The target was the Holliday junction resolvase RusA.

Target sequence: MKLIIQDIPPSNNKFMGRGTRYIQSIQYQEEKTKWEWLVKSALGRRSVNHIEKATVKITYYFKDRRRRDPDNYSGKFILDGLVRANILKDDSFSNIDLVLIGEYDKENPRTEIEIQEATKC

Starting minibinder sequence: QPLVVADSRLTEEELAALVDSYPPGRPVAILVRARGPREARRADRTAARFARRNPEYELRVFPGLDGRRTYLYLRRAPQ

Modelled complex:
């Protein structure tokens, strides 16, 4: 299964070290809600099976070539959205293998998500 | 909860008609994406008019990449 979202989550650093803890919590929850609905929108009317074990590959296509560290683009909002959309049963180490890839595409910056169920041979 | 993806050019009247096509009291979610600042200015006006006339609806607006915006119109079930 492949999902394409015409957006990229902000760096994890956006929710650290600025403003009050209350404001950061609100902004973090808003981002979680946004990505839940973006994932659901990308899924459309496709059936979901609460995949219990999967490889999840997230490829970010950035608009520039500035340095970006994978731990700041860990996929937390995307994984949480996949669980809330009932695509994944859970996003723990016992449920998924996560692959994070950074790419460059100035003309079409986006996020691509590939989910492959692990029990298929 | 049903999710409907709608065009950013949707007028307030068209948005109201879309919501009204669902049975009263049923939770409905409508998602509108503005792909840049020009579409966002239009969608902001529609959202403001709709929210003023329909206070029972929750409107949430999320900023995105390169001046994009996502609008979420929620009708919750009555308490």
């Amino acid at each position: 299964m492949k999902l394409i979202i015409q957006d990229i989550p902000p760096s994890n650093n956006k929710f650290m070290g600025r403003g009050t803890r209350y404001i950061q919590s609100i902004q973090y929850q808003e981002e979680k809600t946004k990505w839940e609905w973006l994932v659901k929108s990308a899924l459309g009317r496709r059936s979901v099976n609460h995949i219990e074990k999967a490889t999840v590959k997230i490829t970010y296509y950035f608009k520039d070539r500035r340095r970006r560290d994978p731990d700041n683009y860990s996929g937390k909002f995307i994984l949480d959205g996949l669980v809330r959309a009932n695509i994944l049963k859970d996003d723990s180490f016992s449920n998924i293998d996560l692959v994070l890839i950074g790419e460059y595409d100035k003309e079409n910056p986006r996020t691509e998500i590939e989910i492959q169920e692990a029990t298929k041979c | 909860q049903p999710l409907v993806v709608a065009d950013s050019r949707l007028t307030e009247e068209e948005l109201a008609a879309l919501v009204d096509s669902y049975p009263p009291g049923r939770p409905v979610a409508i998602l509108v994406r503005a792909r840049g600042p020009r579409e966002a200015r239009r969608a902001d006006r529609t959202a403001a008019r709709f929210a003023r006339r329909n206070p029972e609806y929750e409107l949430r607006v999320f900023p995105g990449l390169d001046g994009r915006r996502t609008y979420l119109y929620l009708r919750r079930a009555p308490q």

All structures and effects on binding described here were computational predictions, and none was measured.

The first mutant had aspartate in place of Ala29, methionine in place of Phe62 and asparagine in place of Gly64. Ala29 had rested against the target's Trp37, Phe62 against its Glu30, Thr33 and Lys34, and Gly64 had grazed its Asp7 and Lys34. The modelled interaction got weaker, so the starting design remained the incumbent, the best so far. No reliable binding geometry emerged. A charge beside the tryptophan ring may have been costly, but no substitution was isolated.

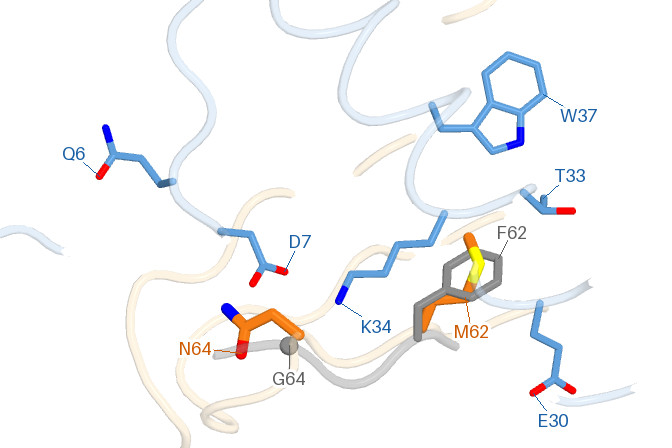
Methionine in place of Phe62 and asparagine in place of Gly64 near target Asp7, Glu30, Thr33 and Lys34, with old side chains gray, new ones orange and target residues blue. These views use one predicted model apiece and draw its polar contacts as dashes; a bond that most other predictions lack is treated as absent in the text.

The next mutant had alanine in place of Gln1, which had brushed target Trp37, and isoleucine in place of Arg60, which had brushed target Glu30 and Thr33. The modelled interaction weakened, and the binder's placement became uncertain. Such faint original contacts offered little explanation.

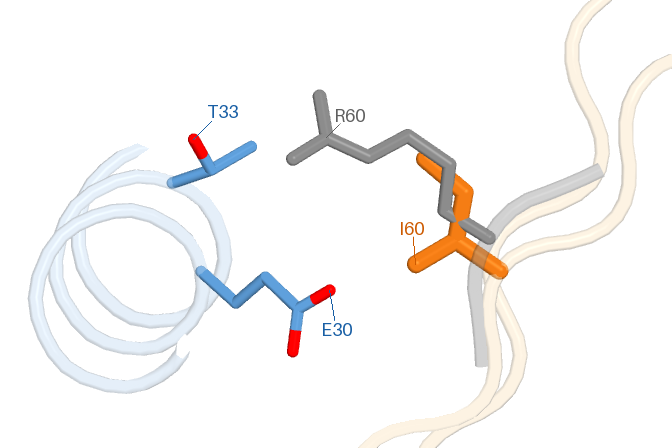
Isoleucine in place of Arg60, with target Glu30 and Thr33.

Phenylalanine in place of Gln1, at the edge of target Trp37, was then paired with asparagine in place of Asp66, a loop residue that had formed a salt bridge with target Lys63. The result was a weaker modelled interaction with no dependable pose. Asparagine resembles aspartate but lacks its charge, so loss of the bridge was a plausible contributor.

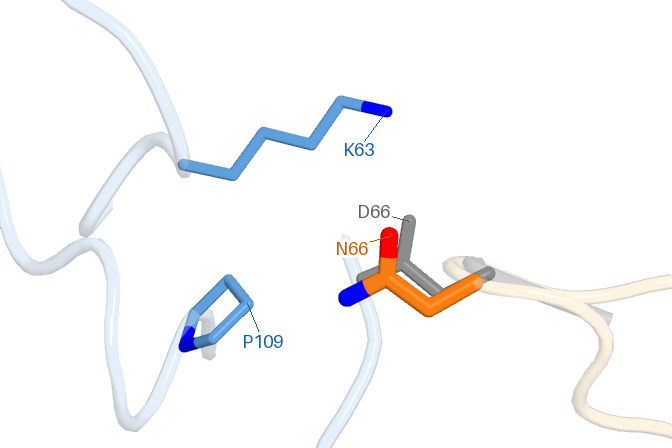
Asparagine in place of Asp66, with target Lys63 and Pro109.

Another mutant put isoleucine in place of Leu3 on strand 1 and arginine in place of Leu72 on strand 4. Both leucines had lain against target Trp37, and Leu3 also against target Lys40. The modelled interaction got weaker, and the binder could not be placed with confidence. Either the altered branching or the added charge could have disturbed the nonpolar patch around the tryptophan.

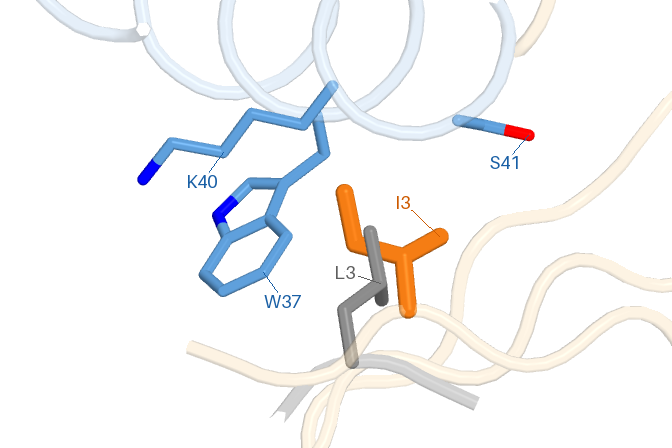
Isoleucine in place of Leu3, with the mutant laid onto the earlier pose beside target Trp37, Lys40 and Ser41.

Asparagine in place of Arg60, glutamine in place of Pro63 and phenylalanine in place of Leu72 came together. Arg60 had skimmed target Glu30 and Thr33, the Pro63 backbone had hydrogen-bonded to target Lys34, and Leu72 had met target Trp37. This combination weakened the modelled interaction and left the geometry unresolved. A looser backbone at 63 or crowding at 72 might have been responsible.

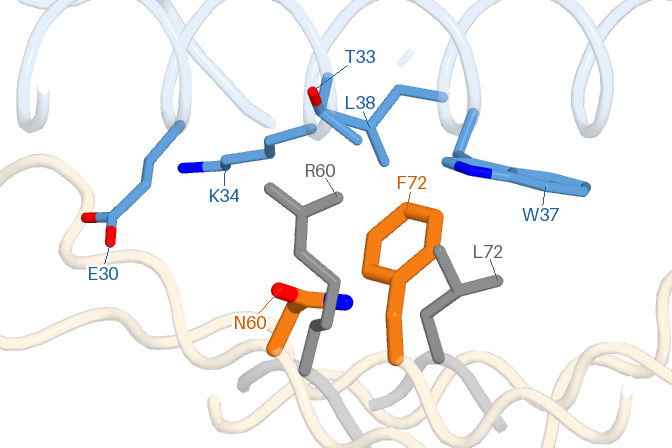
Phenylalanine in place of Leu72 and asparagine in place of Arg60, with target Glu30, Thr33 and Trp37.

Leucine in place of Asp66 changed only the salt-bridge partner of target Lys63. The modelled interaction was weaker, with no trustworthy pose. Both uncharged replacements had now fared poorly, this one alone, suggesting that the negative charge mattered.

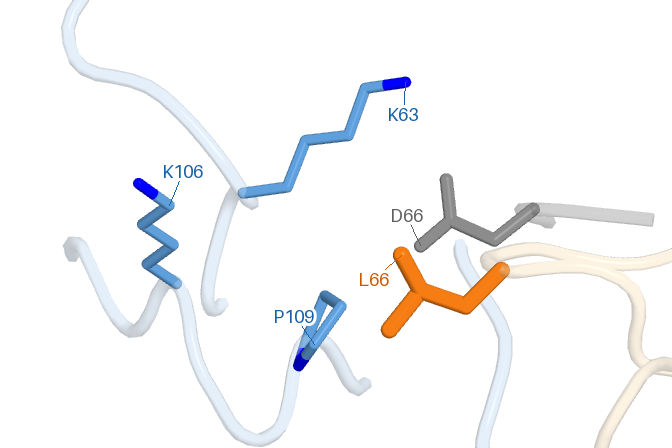
Leucine in place of Asp66, with target Lys63, Lys106 and Pro109.

Leucine in place of Gln1 altered the binder's N-terminal residue, which had only just reached target Trp37. The modelled interaction stayed about the same, and the incumbent was retained. Leu1 settled against the tryptophan and binder Leu3 gained contact with target Ser41. Packing by a presumably mobile chain end may have been worth little.

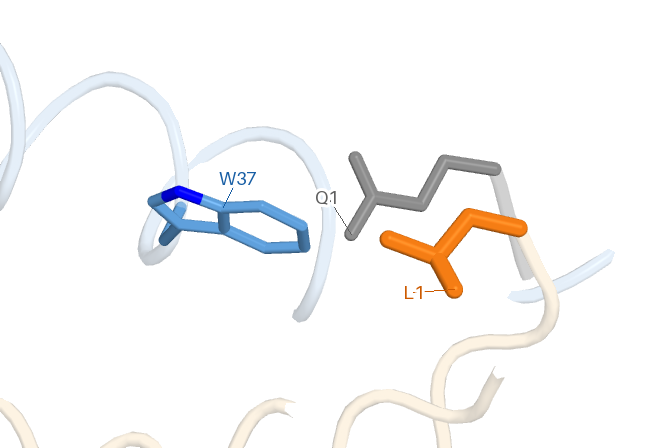
Leucine in place of Gln1, with target Trp37.

The next mutant had isoleucine in place of Leu65, a strand 3 residue that had touched target Pro109 and hydrogen-bonded through its backbone to target Asp7. The modelled interaction got stronger, and this mutant became the incumbent. Ile65 kept both contacts and also nestled against target Asp7 and Ile8. Elsewhere, binder Leu3 reached target Ser41, and binder Arg68 gained a hydrogen bond to the backbone of target Pro109. Isoleucine branches near the backbone and favors strands, so it probably steadied this segment while fitting the target's loops more closely.

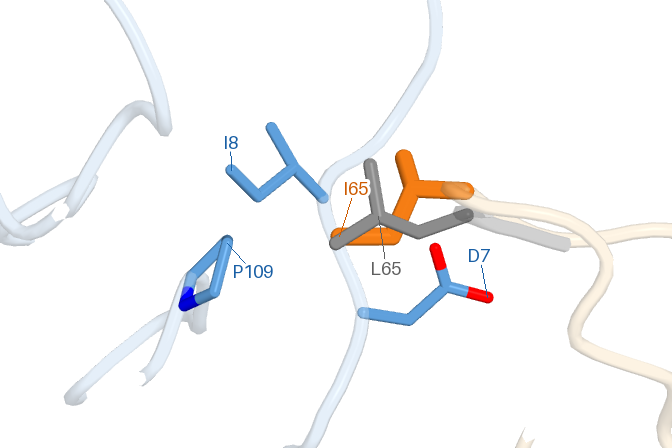
Isoleucine in place of Leu65, with target Asp7, Ile8 and Pro109.

On that background came glutamate in place of Pro63 and arginine in place of Ile65. The old residues had made backbone hydrogen bonds to target Lys34 and Asp7, respectively, and Ile65 had fitted against target Asp7, Ile8 and Pro109. The modelled interaction became much weaker, and no pose could be trusted. Flexible, charged residues may have cost both the proline's rigidity and the isoleucine's nonpolar fit.

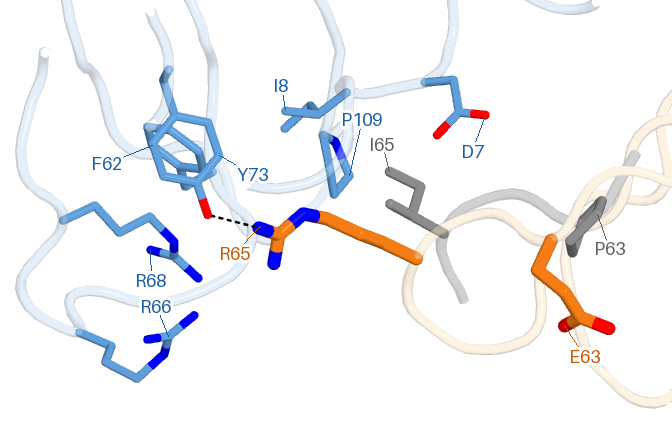
Arginine in place of Ile65 and glutamate in place of Pro63, with target residues including Asp7, Ile8 and Pro109.

Glutamate in place of Arg33 was combined with isoleucine in place of Phe62 and alanine in place of Pro63. Arg33 had made no consistent target contact, whereas Phe62 had covered target Thr33 and Lys34, and Pro63 had hydrogen-bonded to that lysine. A much weaker modelled interaction followed, without a reliable placement. Losing the neighboring rings at 62 and 63 was a possible cause, though the charge reversal at 33 could not be excluded.

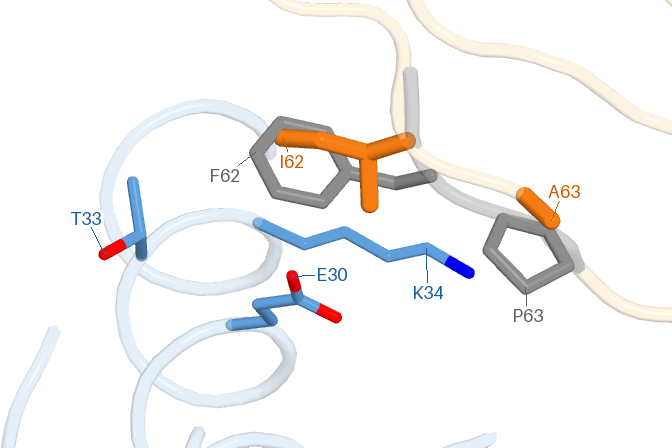
Isoleucine in place of Phe62 and alanine in place of Pro63, with target Glu30, Thr33 and Lys34.

A single substitution then put leucine in place of Arg33, the strand 2 residue without a steady target partner. The modelled interaction strengthened, and Leu33 joined Ile65 in the incumbent. The leucine lay against target Gln6, perhaps because a compact nonpolar side chain settled on the glutamine's methylene groups more readily than arginine did.

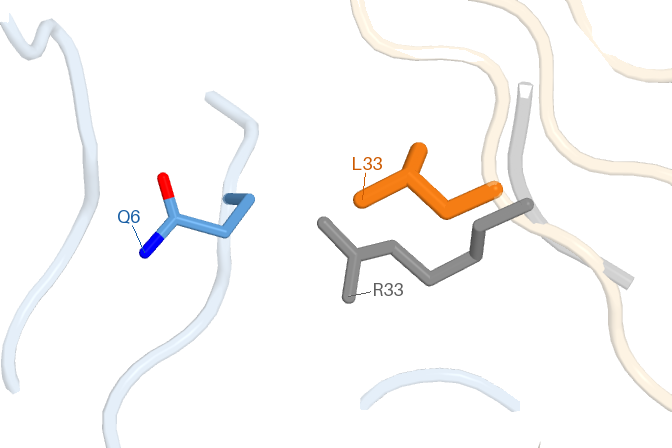
Leucine in place of Arg33, with target Gln6.

The following mutant carried glutamate in place of Arg26, isoleucine in place of Tyr57 and glutamine in place of Arg60. The first two sat in loops with no lasting target contact, while Arg60 had grazed target Glu30 and Thr33. The modelled interaction got stronger, and all three were carried forward. Glu26 and Ile57 found no steady partners, Gln60 merely brushed target Thr33, and binder Leu31 lost a contact with target Ser41. The contacts did not explain the gain.

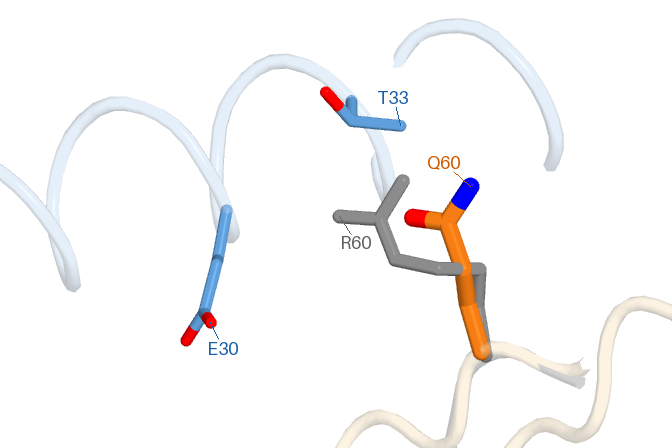
Glutamine in place of Arg60, with target Glu30 and Thr33.

Tyrosine in place of Pro63 changed the strand 3 residue whose backbone had bonded to target Lys34. The modelled interaction got weaker. The hydrogen bond survived, but the new ring added no contact, suggesting that proline's value lay in shaping the backbone.

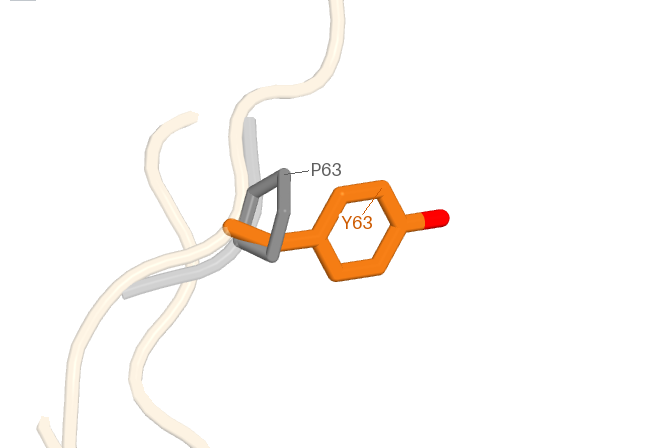
Tyrosine in place of Pro63, with no target residue near enough to draw.

Tyrosine in place of Val5 enlarged a strand 1 residue that had lightly touched target Ser41. The modelled interaction was much weaker. Tyr5 made the same marginal contact, so the contacts gave no clear reason. The bulky ring may have fitted poorly among the binder's own side chains.

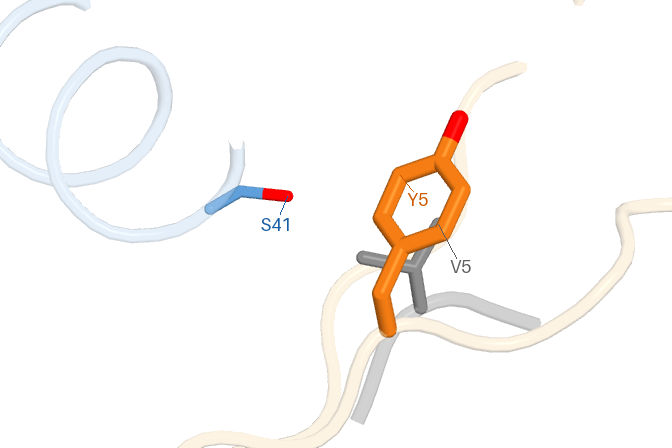
Tyrosine in place of Val5, with target Ser41.

Next came tryptophan in place of Pro63, the backbone partner of target Lys34. This weakened the modelled interaction. Like tyrosine, tryptophan preserved the hydrogen bond and gained no contact. Every mutant lacking this proline had lost ground, consistent with a conformational role.

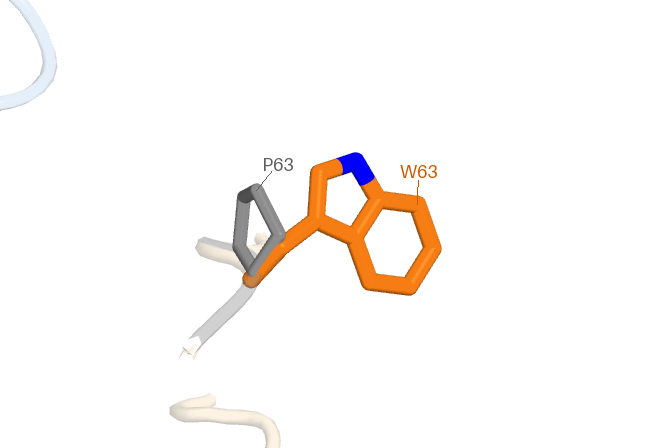
Tryptophan in place of Pro63, with no target residue within drawing range.

Glutamate in place of Gln1 accompanied tryptophan in place of Phe62. Gln1 had skimmed target Trp37, and Phe62 had rested on target Glu30, Thr33 and Lys34. The modelled interaction grew stronger, making this mutant the incumbent. Glu1 still only skimmed its partner, while Trp62 lay against target Thr33 and Lys34 but no longer Glu30. The broader ring may have covered the threonine's methyl group and the lysine's hydrocarbon stem better, but neither substitution was tested alone.

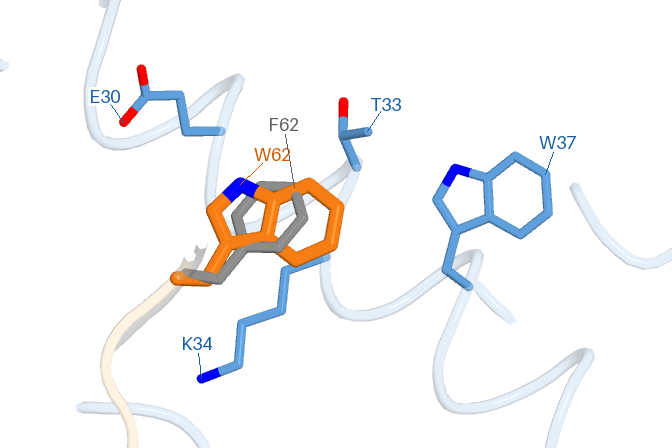
Tryptophan in place of Phe62, with target Glu30, Thr33, Lys34 and Trp37.

Another mutant had methionine in place of Leu3, tyrosine in place of Ala29 and leucine in place of Gly64. Leu3 had contacted target Trp37, Lys40 and Ser41, Ala29 had met the same tryptophan, and Gly64 had brushed target Asp7 and Lys34. The modelled interaction got much weaker, and the incumbent stood. The binder shifted, leaving Met3 and Tyr29 against only target Trp37, and Leu64 against target Gln6, Asp7 and Leu38. Binder Glu1 and Trp62 gained packing on target Trp37, as did binder Gln60 on target Glu30. However, the binder lost the Pro63 hydrogen bond to target Lys34, the Asp66 bridge to target Lys63 and the Arg68 bond to the backbone of target Gln6. Added bulk probably pushed these polar pairs out of alignment, at a cost the new packing could not repay.

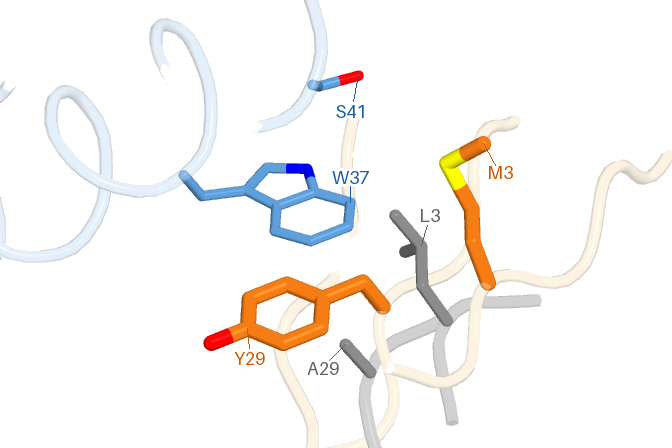
Methionine in place of Leu3 and tyrosine in place of Ala29, with the old binder laid onto the new pose beside target Trp37 and Ser41.

The best design overall carried Glu1, Glu26, Leu33, Ile57, Gln60, Trp62 and Ile65. Its modelled interaction was much stronger than the starting design's, and its interface was predicted with confidence.

Final sequence: EPLVVADSRLTEEELAALVDSYPPGEPVAILVLARGPREARRADRTAARFARRNPEIELQVWPGIDGRRTYLYLRRAPQ

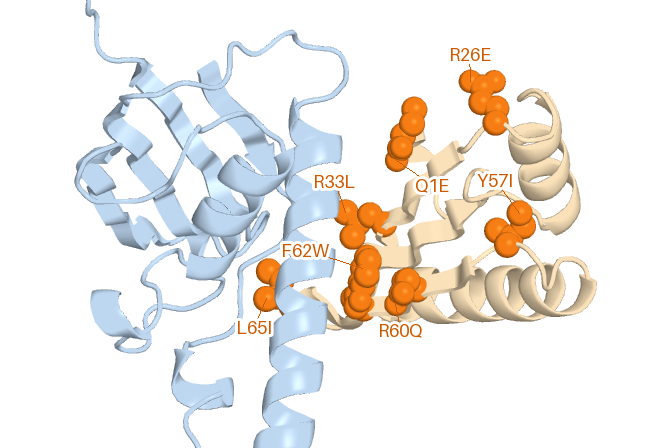
The final complex, with the target pale blue, the binder pale orange and side chains differing from the start as orange spheres.

The predictions favored a binder that met target Trp37 with aliphatic side chains, namely Leu3, Ala29 and Leu72, and laid an aromatic ring at position 62 across target Thr33 and Lys34. Against the target's loops, they favored binder Ile65 beside target Asp7, Ile8 and Pro109, and binder Leu33 beside target Gln6, which binder Arg35 also touched. The preferred polar anchors were the binder's Pro63 backbone for target Lys34, its Ile65 backbone for target Asp7, its negatively charged Asp66 for target Lys63, and its Arg68 for the backbone of target Gln6 and Pro109. On the binder, the predictions disfavored replacing Pro63, removing the charge at 66 and putting tyrosine at 5. Less certainly, because the evidence came from combined substitutions, they disfavored charges at 29, 65 or 72 and bulk at 29 and 64.